# An antibody Fv against a putative Parcubacteria transcriptional regulator

The surface this antibody covers has two neighbouring parts: a helix bearing lysine and arginine side chains beside a leucine and a proline, and a polar region where another helix runs out into a loop near some strand residues. It belongs to a putative transcriptional regulator from the Parcubacteria group, and the sequence may represent just one domain. All structures and binding effects here are model predictions, so experiments could tell a different story.

Target sequence: MSQVISKKTDKKIKNEPVCGKALARGLKIFGDTWTLFIINSLSSGEKRFCELQREVGDLNPVTLTNRLKTLEGEGFIDRKKEAIDKLSVSYLLTKKGRGMLPVLKKIESFAKQYV

Starting Fv: VH: QVQLVQSGAEVKKPGASVKLSCKASGFTFTDYDMSWVRQAPGQGLEWMGEIDPKKGETNYAQKFQGRVTITADTSTSTAYMELSSLRSEDTAVYYCAREERVYVPSSPRRRYTYFDSWGQGTLVTVSS VL: DIQMTQSPSSLSASVGDKVTITCHASQGVYNYVAWYQQKPGKAPKPLIYAASYLASGVPSRFSGGGSGADYTLTISSLQPEDFATYYCQQVLSLHWTFGQGTKVEIK

Here is the predicted structure of the unmutated complex.
């Protein structure tokens, strides 16, 4: 005799990812190597698209653009017109985006010890 | 001649709300984020939150999330901070401060922040 | 949140003394540090930004230094108007935090 298994009692259905909601949100944004390379590149200051592209290992321009749009849309980077050349734009970490720098430092510290 | 002039002292009972104002002059109000900072008697400075007056975007310290609301009226160049569900430990002087952004020669691509102009402070006393 | 811990909490000094106040961040803050001076009954005033740059109008006896997680404010020759409470602040990322303050008193 089969019991009716409610979809609401199935732990896999309740919009619950494998991890907690905050970690899942973070991994959707930052669970990507290229996104972390972009943030690391911007830690030294504002960069143009081509500078970013070189520093993240010649990432495909479409992919880089999409990553930058996601980071900008989430409020972790800004775009600004360069003061020297008003025709070009630079990318910079926002005060919110700089919050990822300690996270990168902890990844680095862990890798130094165990990897 | 940058000025931040705050509203006058308030006395409130526990459970009430208070809304403080900070009127800016001498600069383009929408070019600068505005912070609110409080200081309980004999204690240090505590950051509460901020607003981008141009976009209306806010960020709040976790301790005040759900109790604090920061707003800005660009037509009057005035920032506001409302704190609800007041308790006696909310007795403090409340400051508004302008967030200046600067570049420096040693790291010309980094944009640093500091609070370059502060209001005079507003005492809020919460007592039964 | 990044914690900022100042040392000492208070000190007594005489006019002409060299005073050093330290600020330890719970993680590296990449020189995103500001320092403020506050006198009783008054709002804080900026002294230092970007760890080592003097704010407008600040006398040259004030200097800032440090890197990584450890920063200092130095007053090379203390003057009567320098008796106040001093605060460091991290401005690397939200939520911004202040040190607990260092009160400099007349000996």
């Amino acid at each position: 005799m089969s019991q009716v298994i409610s979809k609401k009692t199935d732990k896999k259905i309740k919009n619950e990812p494998v991890c907690g909601k905050a970690l899942a949100r973070g991994l959707k944004i930052f669970g990507d190597t290229w996104t972390l390379f972009i943030i690391n590149s911007l830690s030294s200051g504002e960069k143009r698209f081509c500078e970013l592209q070189r520093e993240v290992g010649d990432l495909n321009p479409v992919t880089l653009t999409n990553r930058l749009k996601t980071l900008e849309g989430e409020g972790f980077i800004d775009r600004k017109k360069e003061a020297i050349d008003k025709l070009s734009v630079s990318y910079l970490l926002t005060k919110k985006g700089r919050g990822m720098l300690p996270v990168l430092k902890k990844i680095e510290s862990f890798a130094k010890q165990y990897v | 001649q940058v000025q931040l002039v705050q509203s006058g002292a308030e006395v409130k009972k526990p459970g009430a709300s208070v809304k403080l104002s900070c009127k800016a002059s001498g600069f383009t109000f929408t070019d600068y984020d505005m912070s609110w900072v409080r200081q309980a008697p004999g204690q240090g400075l505590e950051w509460m939150g901020e607003i981008d007056p141009k976009k209306g975007e806010t960020n709040y310290a976790q301790k005040f999330q759900g109790r604090v609301t920061i707003t800005a009226d660009t037509s009057t160049s005035t920032a506001y901070m409302e704190l609800s569900s007041l308790r006696s430990e909310d007795t403090a002087v409340y400051y508004c401060a302008r967030e200046e952004r600067v570049y420096v020669p040693s790291s010309p691509r980094r944009r640093y922040t500091y609070f370059d102009s502060w209001g005079q402070g507003t005492l809020v006393t919460v007592s039964s | 949140d990044i914690q900022m811990t100042q040392s000492p909490s208070s000190l007594s000094a005489s006019v002409g003394d060299k005073v050093t106040i330290t600020c330890h961040a719970s993680q590296g803050v990449y020189n995103y540090v500001a320092w403020y001076q506050q006198k009783p009954g008054k709002a804080p005033k900026p002294l230092i930004y970007a760890a080592s740059y003097l704010a407008s109008g600040v006398p040259s006896r004030f200097s800032g230094g440090g890197s990584g997680a450890d920063y200092t404010l130095t007053i090379s020759s203390l003057q009567p108007e320098d008796f106040a409470t001093y605060y460091c602040q991290q401005v690397l990322s939200l939520h911004w935090t202040f040190g607990q303050g260092t009160k400099v008193e007349i000996k």

Numbering runs sequentially along each chain, without a standard antibody scheme. At the start, heavy-chain D33, E50 and E99 form salt bridges with target K95. The light chain lies along the same helix, against target K95, R98, L101 and P102, while CDR-H3 reaches across to target S43, G45, E46, E51, D78, K80 and L92. Each variant is compared with its parent, the best design up to that point.

## Heavy-chain E99->D/Y103->D

This variant scores far below the parent and yields no reliable pose. In the parent, both residues work from CDR-H3: E99 pairs with target K95, and Y103 lies against target E46 while hydrogen-bonding to it and to K80.

Aspartate at 99 keeps the charge but shortens the reach. At 103 it removes the ring and could bring a negative charge near target E46. Either might be costly, and the pair does not separate them.

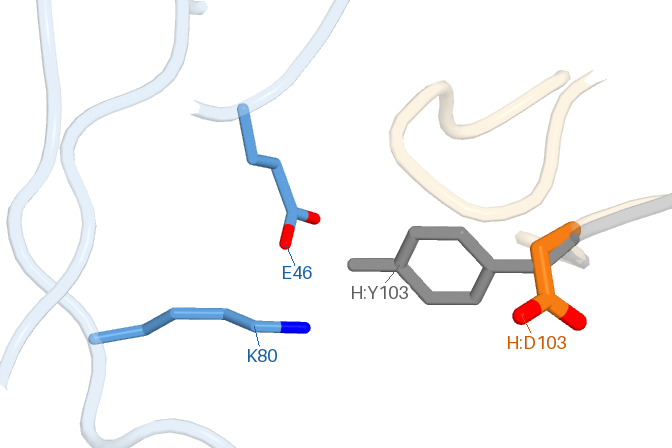
Heavy-chain Y103->D is overlaid on the parent's pose near target E46 and K80, with the old side chain gray, the new one orange and target residues blue. Dashes in these pictures mark polar contacts in a single prediction; a bond that most other predictions lack is treated as absent in the text.

## Heavy-chain R110->N and light-chain L92->M

Predicted binding is far worse, and the model cannot place the Fv with confidence. Heavy-chain R110, in CDR-H3, had donated a hydrogen bond to the backbone of target S43. Light-chain L92, in CDR-L3, had rested against target R98 and hydrogen-bonded to it through its own backbone.

Asparagine has much less reach than arginine, and methionine trades a branched side chain for a more flexible one. Without a dependable structure, neither can be singled out.

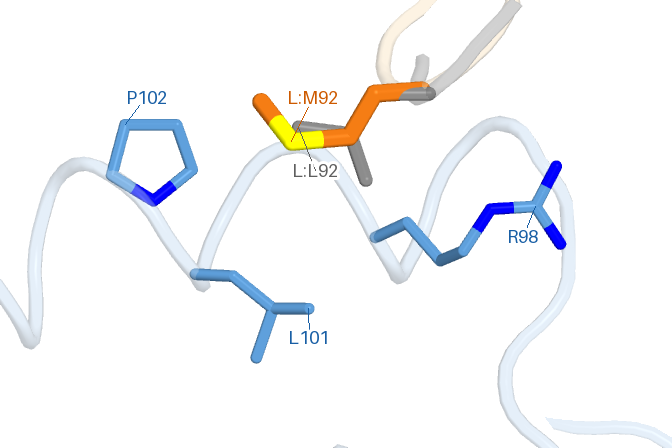
Light-chain L92->M is superimposed on the parent's pose beside target R98, L101 and P102.

## Heavy-chain E99->V

On its own, E99->V scores far below the parent, leaving the pose uncertain. Valine is short and uncharged, so it cannot replace the glutamate's salt bridge to target K95. The likely lesson is that this lysine needs its acidic partner, although a β-branched residue might also disturb the base of CDR-H3.

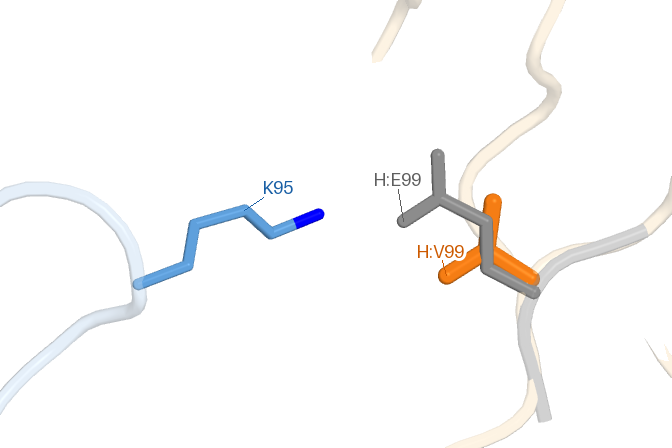
Heavy-chain E99->V is shown in the parent's pose with target K95.

## Heavy-chain E50->L

The leucine variant is predicted to bind far worse, again with no trustworthy pose. E50, in CDR-H2, both touches the side chain of target K95 and pairs with its charge. Leucine could supply the nonpolar contact but not the pairing, which suggests that the remaining acids do not make E50 redundant.

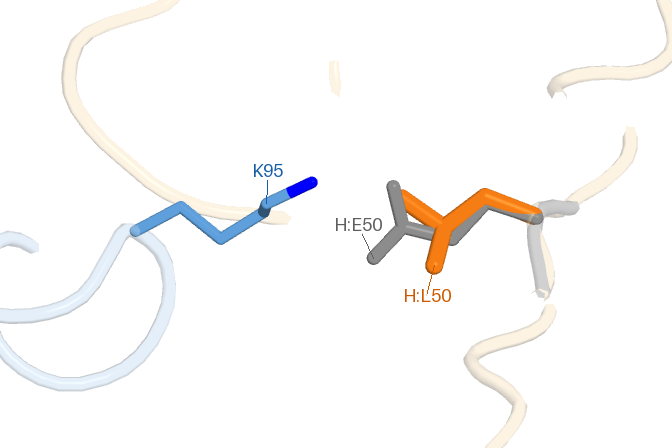
Heavy-chain E50->L is placed on the parent's pose next to target K95.

## Light-chain Y30->F/W96->F

Together these changes score above the parent. In CDR-L1, Y30 touched target L101, and F30 now covers P102 as well. In CDR-L3, F96 keeps the contact that tryptophan made with target K95.

The neighbours adjust. Light-chain S93 gains hydrogen bonds to the backbone of target K95 and G99, and the backbone of heavy-chain R111 bonds to target R98, while light-chain L92 and S93 stop packing against that arginine. A ring without a hydroxyl plausibly suits the leucine and proline, but the smaller ring at 96 could equally be what lets the light chain settle. Both changes are carried forward.

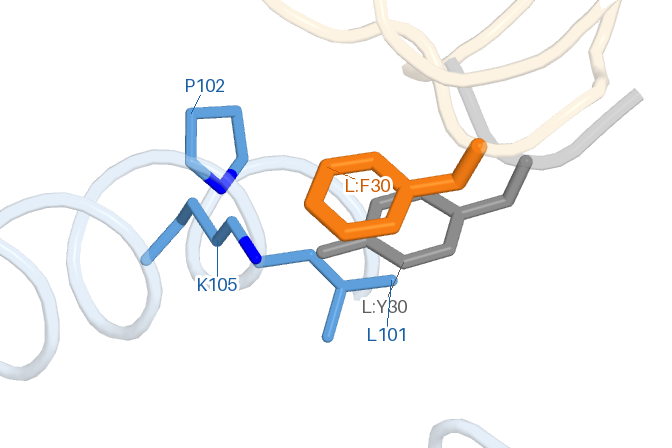
Light-chain Y30->F is shown with target L101, P102 and K105.

## Heavy-chain R110->K and light-chain F30->L

The combination falls far below the parent's score. Heavy-chain K110 keeps a positive charge but leans on target S44 instead of bonding to the S43 backbone. Light-chain L30 still reaches target L101 and loses P102.

Leucine may offer too little surface for this patch, or lysine may be a poor fit near the serines. Both changes sound conservative, yet at least one matters.

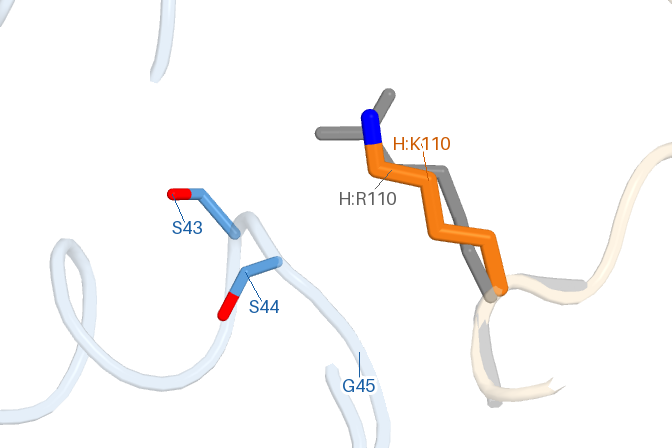
Heavy-chain R110->K appears alongside target S43, S44 and G45.

## Heavy-chain R110->N and light-chain F30->Y

This pair is predicted to bind far worse, and no convincing pose emerges. It replaces the heavy-chain arginine that bonded to target S43 and restores a hydroxyl to the light-chain ring over target L101 and P102.

Tyrosine at 30 was compatible with the starting pose, whereas both variants containing N110 lack a reliable one. Suspicion therefore falls on the asparagine, though it has not been tested alone.

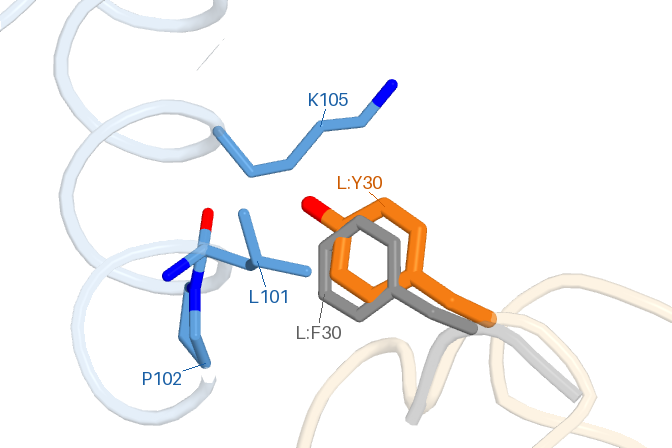
Light-chain F30->Y is laid over the parent's pose by target L101, P102 and K105.

## Heavy-chain R110->I

Isoleucine at 110 scores above the parent. The hydrogen bond to the backbone of target S43 gives way to packing against S44, and neighbouring heavy-chain R109 loses its packing on target E46.

Neither the charge nor that hydrogen bond is essential, then. A compact nonpolar side chain may sit here at less cost than a long, flexible, charged one. Lysine also touched S44, so that contact alone is no guarantee of a good score. I110 is retained.

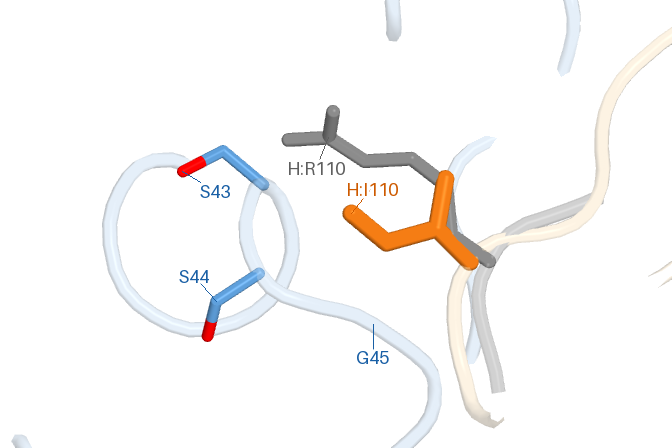
Heavy-chain R110->I is drawn with target S43, S44 and G45.

## Light-chain V33->L

V33->L scores about level with the parent. Neither valine nor leucine at this CDR-L1 position makes a persistent contact with the target, so the extra methylene seems to be accommodated without benefit. The parent keeps its valine.

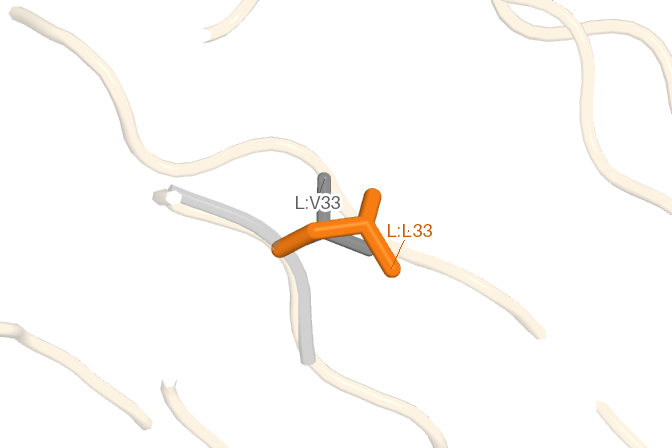
Light-chain V33->L is shown with no target residue near enough to draw.

## Heavy-chain V104->P and light-chain G28->F

With these changes the Fv is predicted to bind better. Light-chain G28 only grazed target P102, whereas F28 lies against K105, farther along the helix, and light-chain F30 now reaches that lysine too. Aromatic rings are reasonable partners for a lysine's long aliphatic stem.

Heavy-chain position 104 has no lasting target contact before or after, but proline could restrict the conformation of CDR-H3. In that loop, T113 gains a hydrogen bond to target R98 and R111 picks up contact with target L92. The benefit could come from either change, and both pass into the new parent.

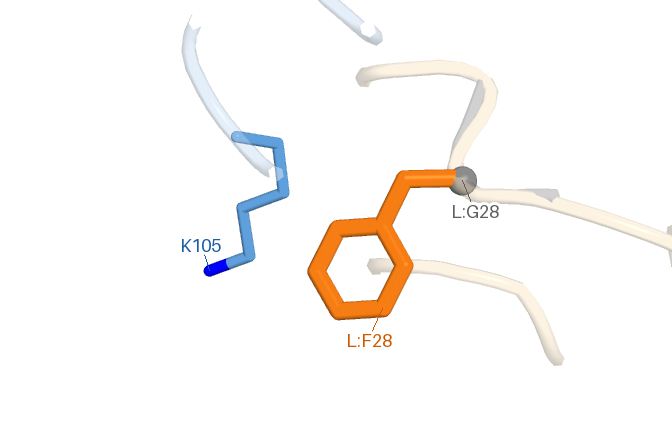
Light-chain G28->F is shown beside target K105.

## Heavy-chain Y103->N and light-chain Y32->N

Replacing both tyrosines gives a score below the parent's. Neither asparagine holds on to the target: heavy-chain 103 loses E46 and K80, and light-chain 32, in CDR-L1, loses its packing on R98. The short amides apparently cannot span the gaps the rings filled.

Heavy-chain R111 also leaves target L92 and comes near the like charge of K80, and both it and T113 lose their hydrogen bonds to target R98.

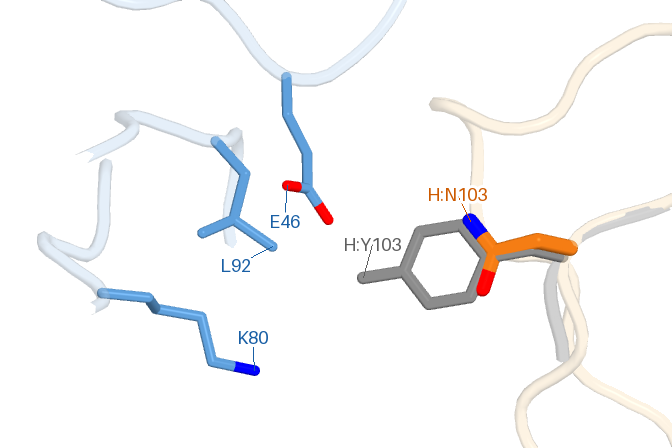
Heavy-chain Y103->N is pictured with target E46, K80 and L92.

## Heavy-chain R111->L and light-chain Y32->D

The prediction here is for far worse binding. Heavy-chain L111 still touches target L92 but lacks the backbone hydrogen bond to R98. Light-chain D32 packs against target R98 and forms a salt bridge with it.

Around that new pair, heavy-chain T113 and light-chain V91 lose their bonds to the arginine, while light-chain F30 gains a backbone bond to it and leaves target K105. The rearranged network seems to cost more than the salt bridge returns, with the share of each change unresolved.

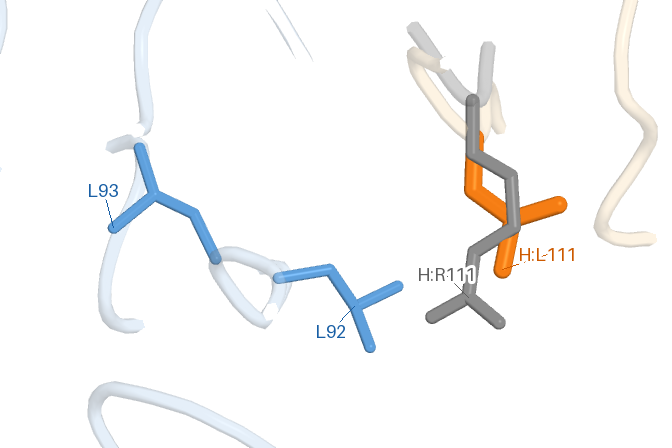
Heavy-chain R111->L is shown near target L92 and L93.

## Light-chain F30->N/L92->W

This variant lands far below the parent. N30 gives up the ring's contacts with target L101, P102 and K105. W92 keeps its backbone bond to target R98, but packs on R98 and L101 where the parent's leucine touches P102.

The effects spread: heavy-chain D33 and E99 lose their salt bridges to target K95, and heavy-chain R109 comes off target G45. New bonds from heavy-chain R111 to target D78 and from the light-chain L94 backbone to K95 do not compensate. Losing one ring and adding a bulkier one nearby may shift the whole Fv.

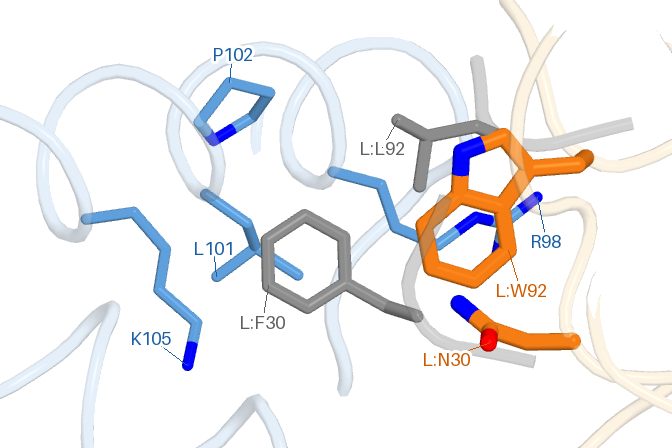
Light-chain F30->N/L92->W is shown against target R98, L101, P102 and K105.

## Heavy-chain E99->W/R111->N

These changes are predicted to bind worse than the parent's residues. W99 trades the salt bridge to target K95 for packing. N111 only brushes target E46, L92 and R98, where arginine had firm contact with the latter two. Light-chain L94 withdraws from target K95 and K96, while light-chain L92 and S93 settle against R98.

A pose survives, unlike with valine at 99, perhaps because a large ring can partly cover the lysine. The parent and the accompanying change differ, however, so that comparison is loose.

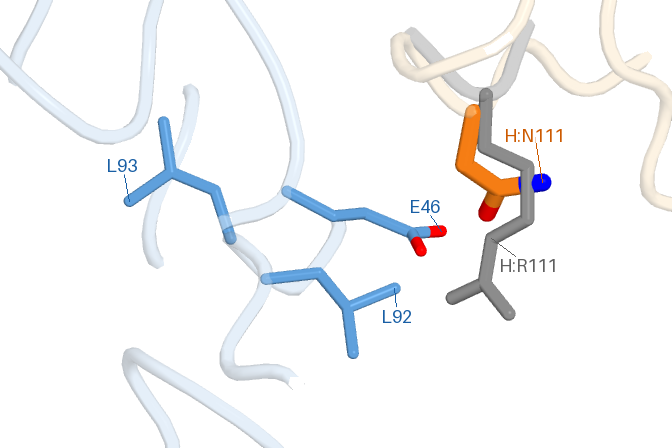
Heavy-chain R111->N is drawn among target E46, L92 and L93.

## Light-chain L92->N

This single change scores far below the parent. The backbone hydrogen bond to target R98 remains, but packing on P102 disappears. Heavy-chain R111 and T113 also lose their bonds to R98, and light-chain F30 loses target K105.

Asparagine is close to leucine in size, which points to nonpolar character as the missing property. The leucine probably helps hold the surrounding contacts in register. Methionine and tryptophan also appeared in low-scoring variants, so shape may matter too, though neither was isolated.

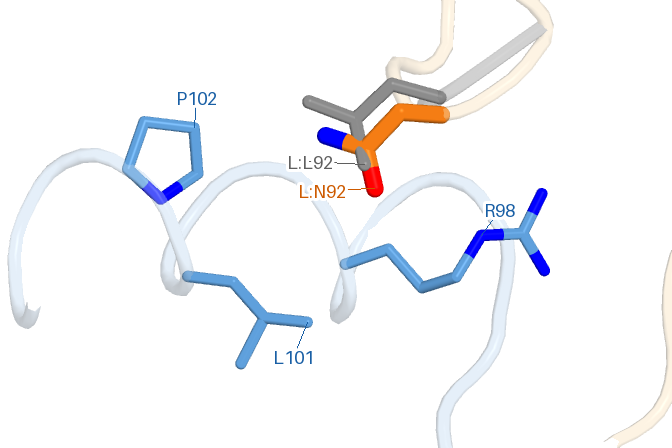
Light-chain L92->N is shown facing target R98, L101 and P102.

## Light-chain Y32->D

Made alone, Y32->D is predicted to bind far worse. The ring's packing on target R98 is replaced by a salt bridge. Heavy-chain R111 and T113 lose their hydrogen bonds to that arginine, and light-chain F30 loses target K105. Light-chain F30 and L92 gain contacts with R98, and heavy-chain I110 with target G45, to no net advantage.

The aspartate is thus sufficient for a large drop, even with heavy-chain R111 intact. Tyrosine probably positions the arginine for its other partners, a job that neither short replacement appears to do.

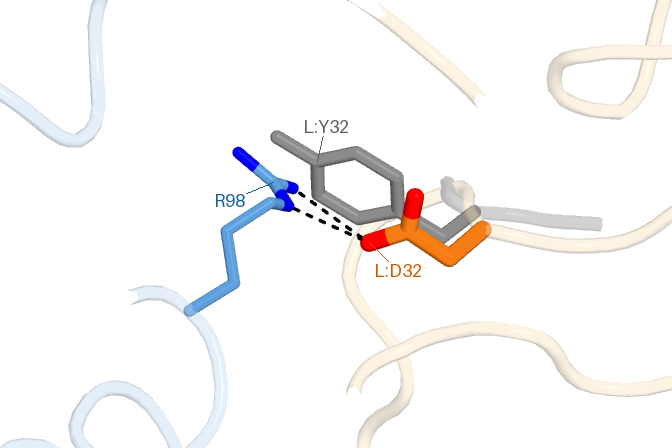
Light-chain Y32->D is shown with target R98.

## The resulting design and what the target favors

The best design carries heavy-chain V104->P/R110->I and light-chain G28->F/Y30->F/W96->F. It scores far above the starting Fv, with a confidently predicted interface.

Final Fv: VH: QVQLVQSGAEVKKPGASVKLSCKASGFTFTDYDMSWVRQAPGQGLEWMGEIDPKKGETNYAQKFQGRVTITADTSTSTAYMELSSLRSEDTAVYYCAREERVYPPSSPRIRYTYFDSWGQGTLVTVSS VL: DIQMTQSPSSLSASVGDKVTITCHASQFVFNYVAWYQQKPGKAPKPLIYAASYLASGVPSRFSGGGSGADYTLTISSLQPEDFATYYCQQVLSLHFTFGQGTKVEIK

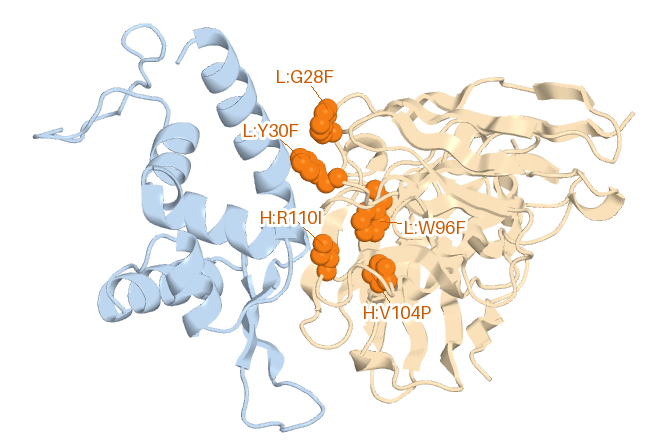
The whole final complex shows the target in pale blue and the Fv in pale orange, with side chains that differ from the start as orange spheres.

The predictions favor different treatment for the target's two central basic residues. K95 is best met by the acids of heavy-chain D33, E50 and E99, with light-chain L94 and F96 alongside; both glutamates resist replacement by a small or medium aliphatic residue. R98 prefers the ring of light-chain Y32, plus hydrogen bonds from heavy-chain T113 and the backbones of heavy-chain R111 and light-chain V91 and L92. An acid at light-chain 32 is to be avoided despite the salt bridge it makes.

Target L101, P102 and K105 favor nonpolar cover from light-chain F28, F30 and L92, and short polar residues fare badly at 30 and 92. Across the site, the best models keep heavy-chain Y103 at target E46 and K80, R109 at target E46 and E51, and R111 on target L92, with a compact hydrophobic residue at heavy-chain 110 against target S44. The evidence is firmest for heavy-chain 50, 99 and 110 and light-chain 32 and 92, where single changes were tested.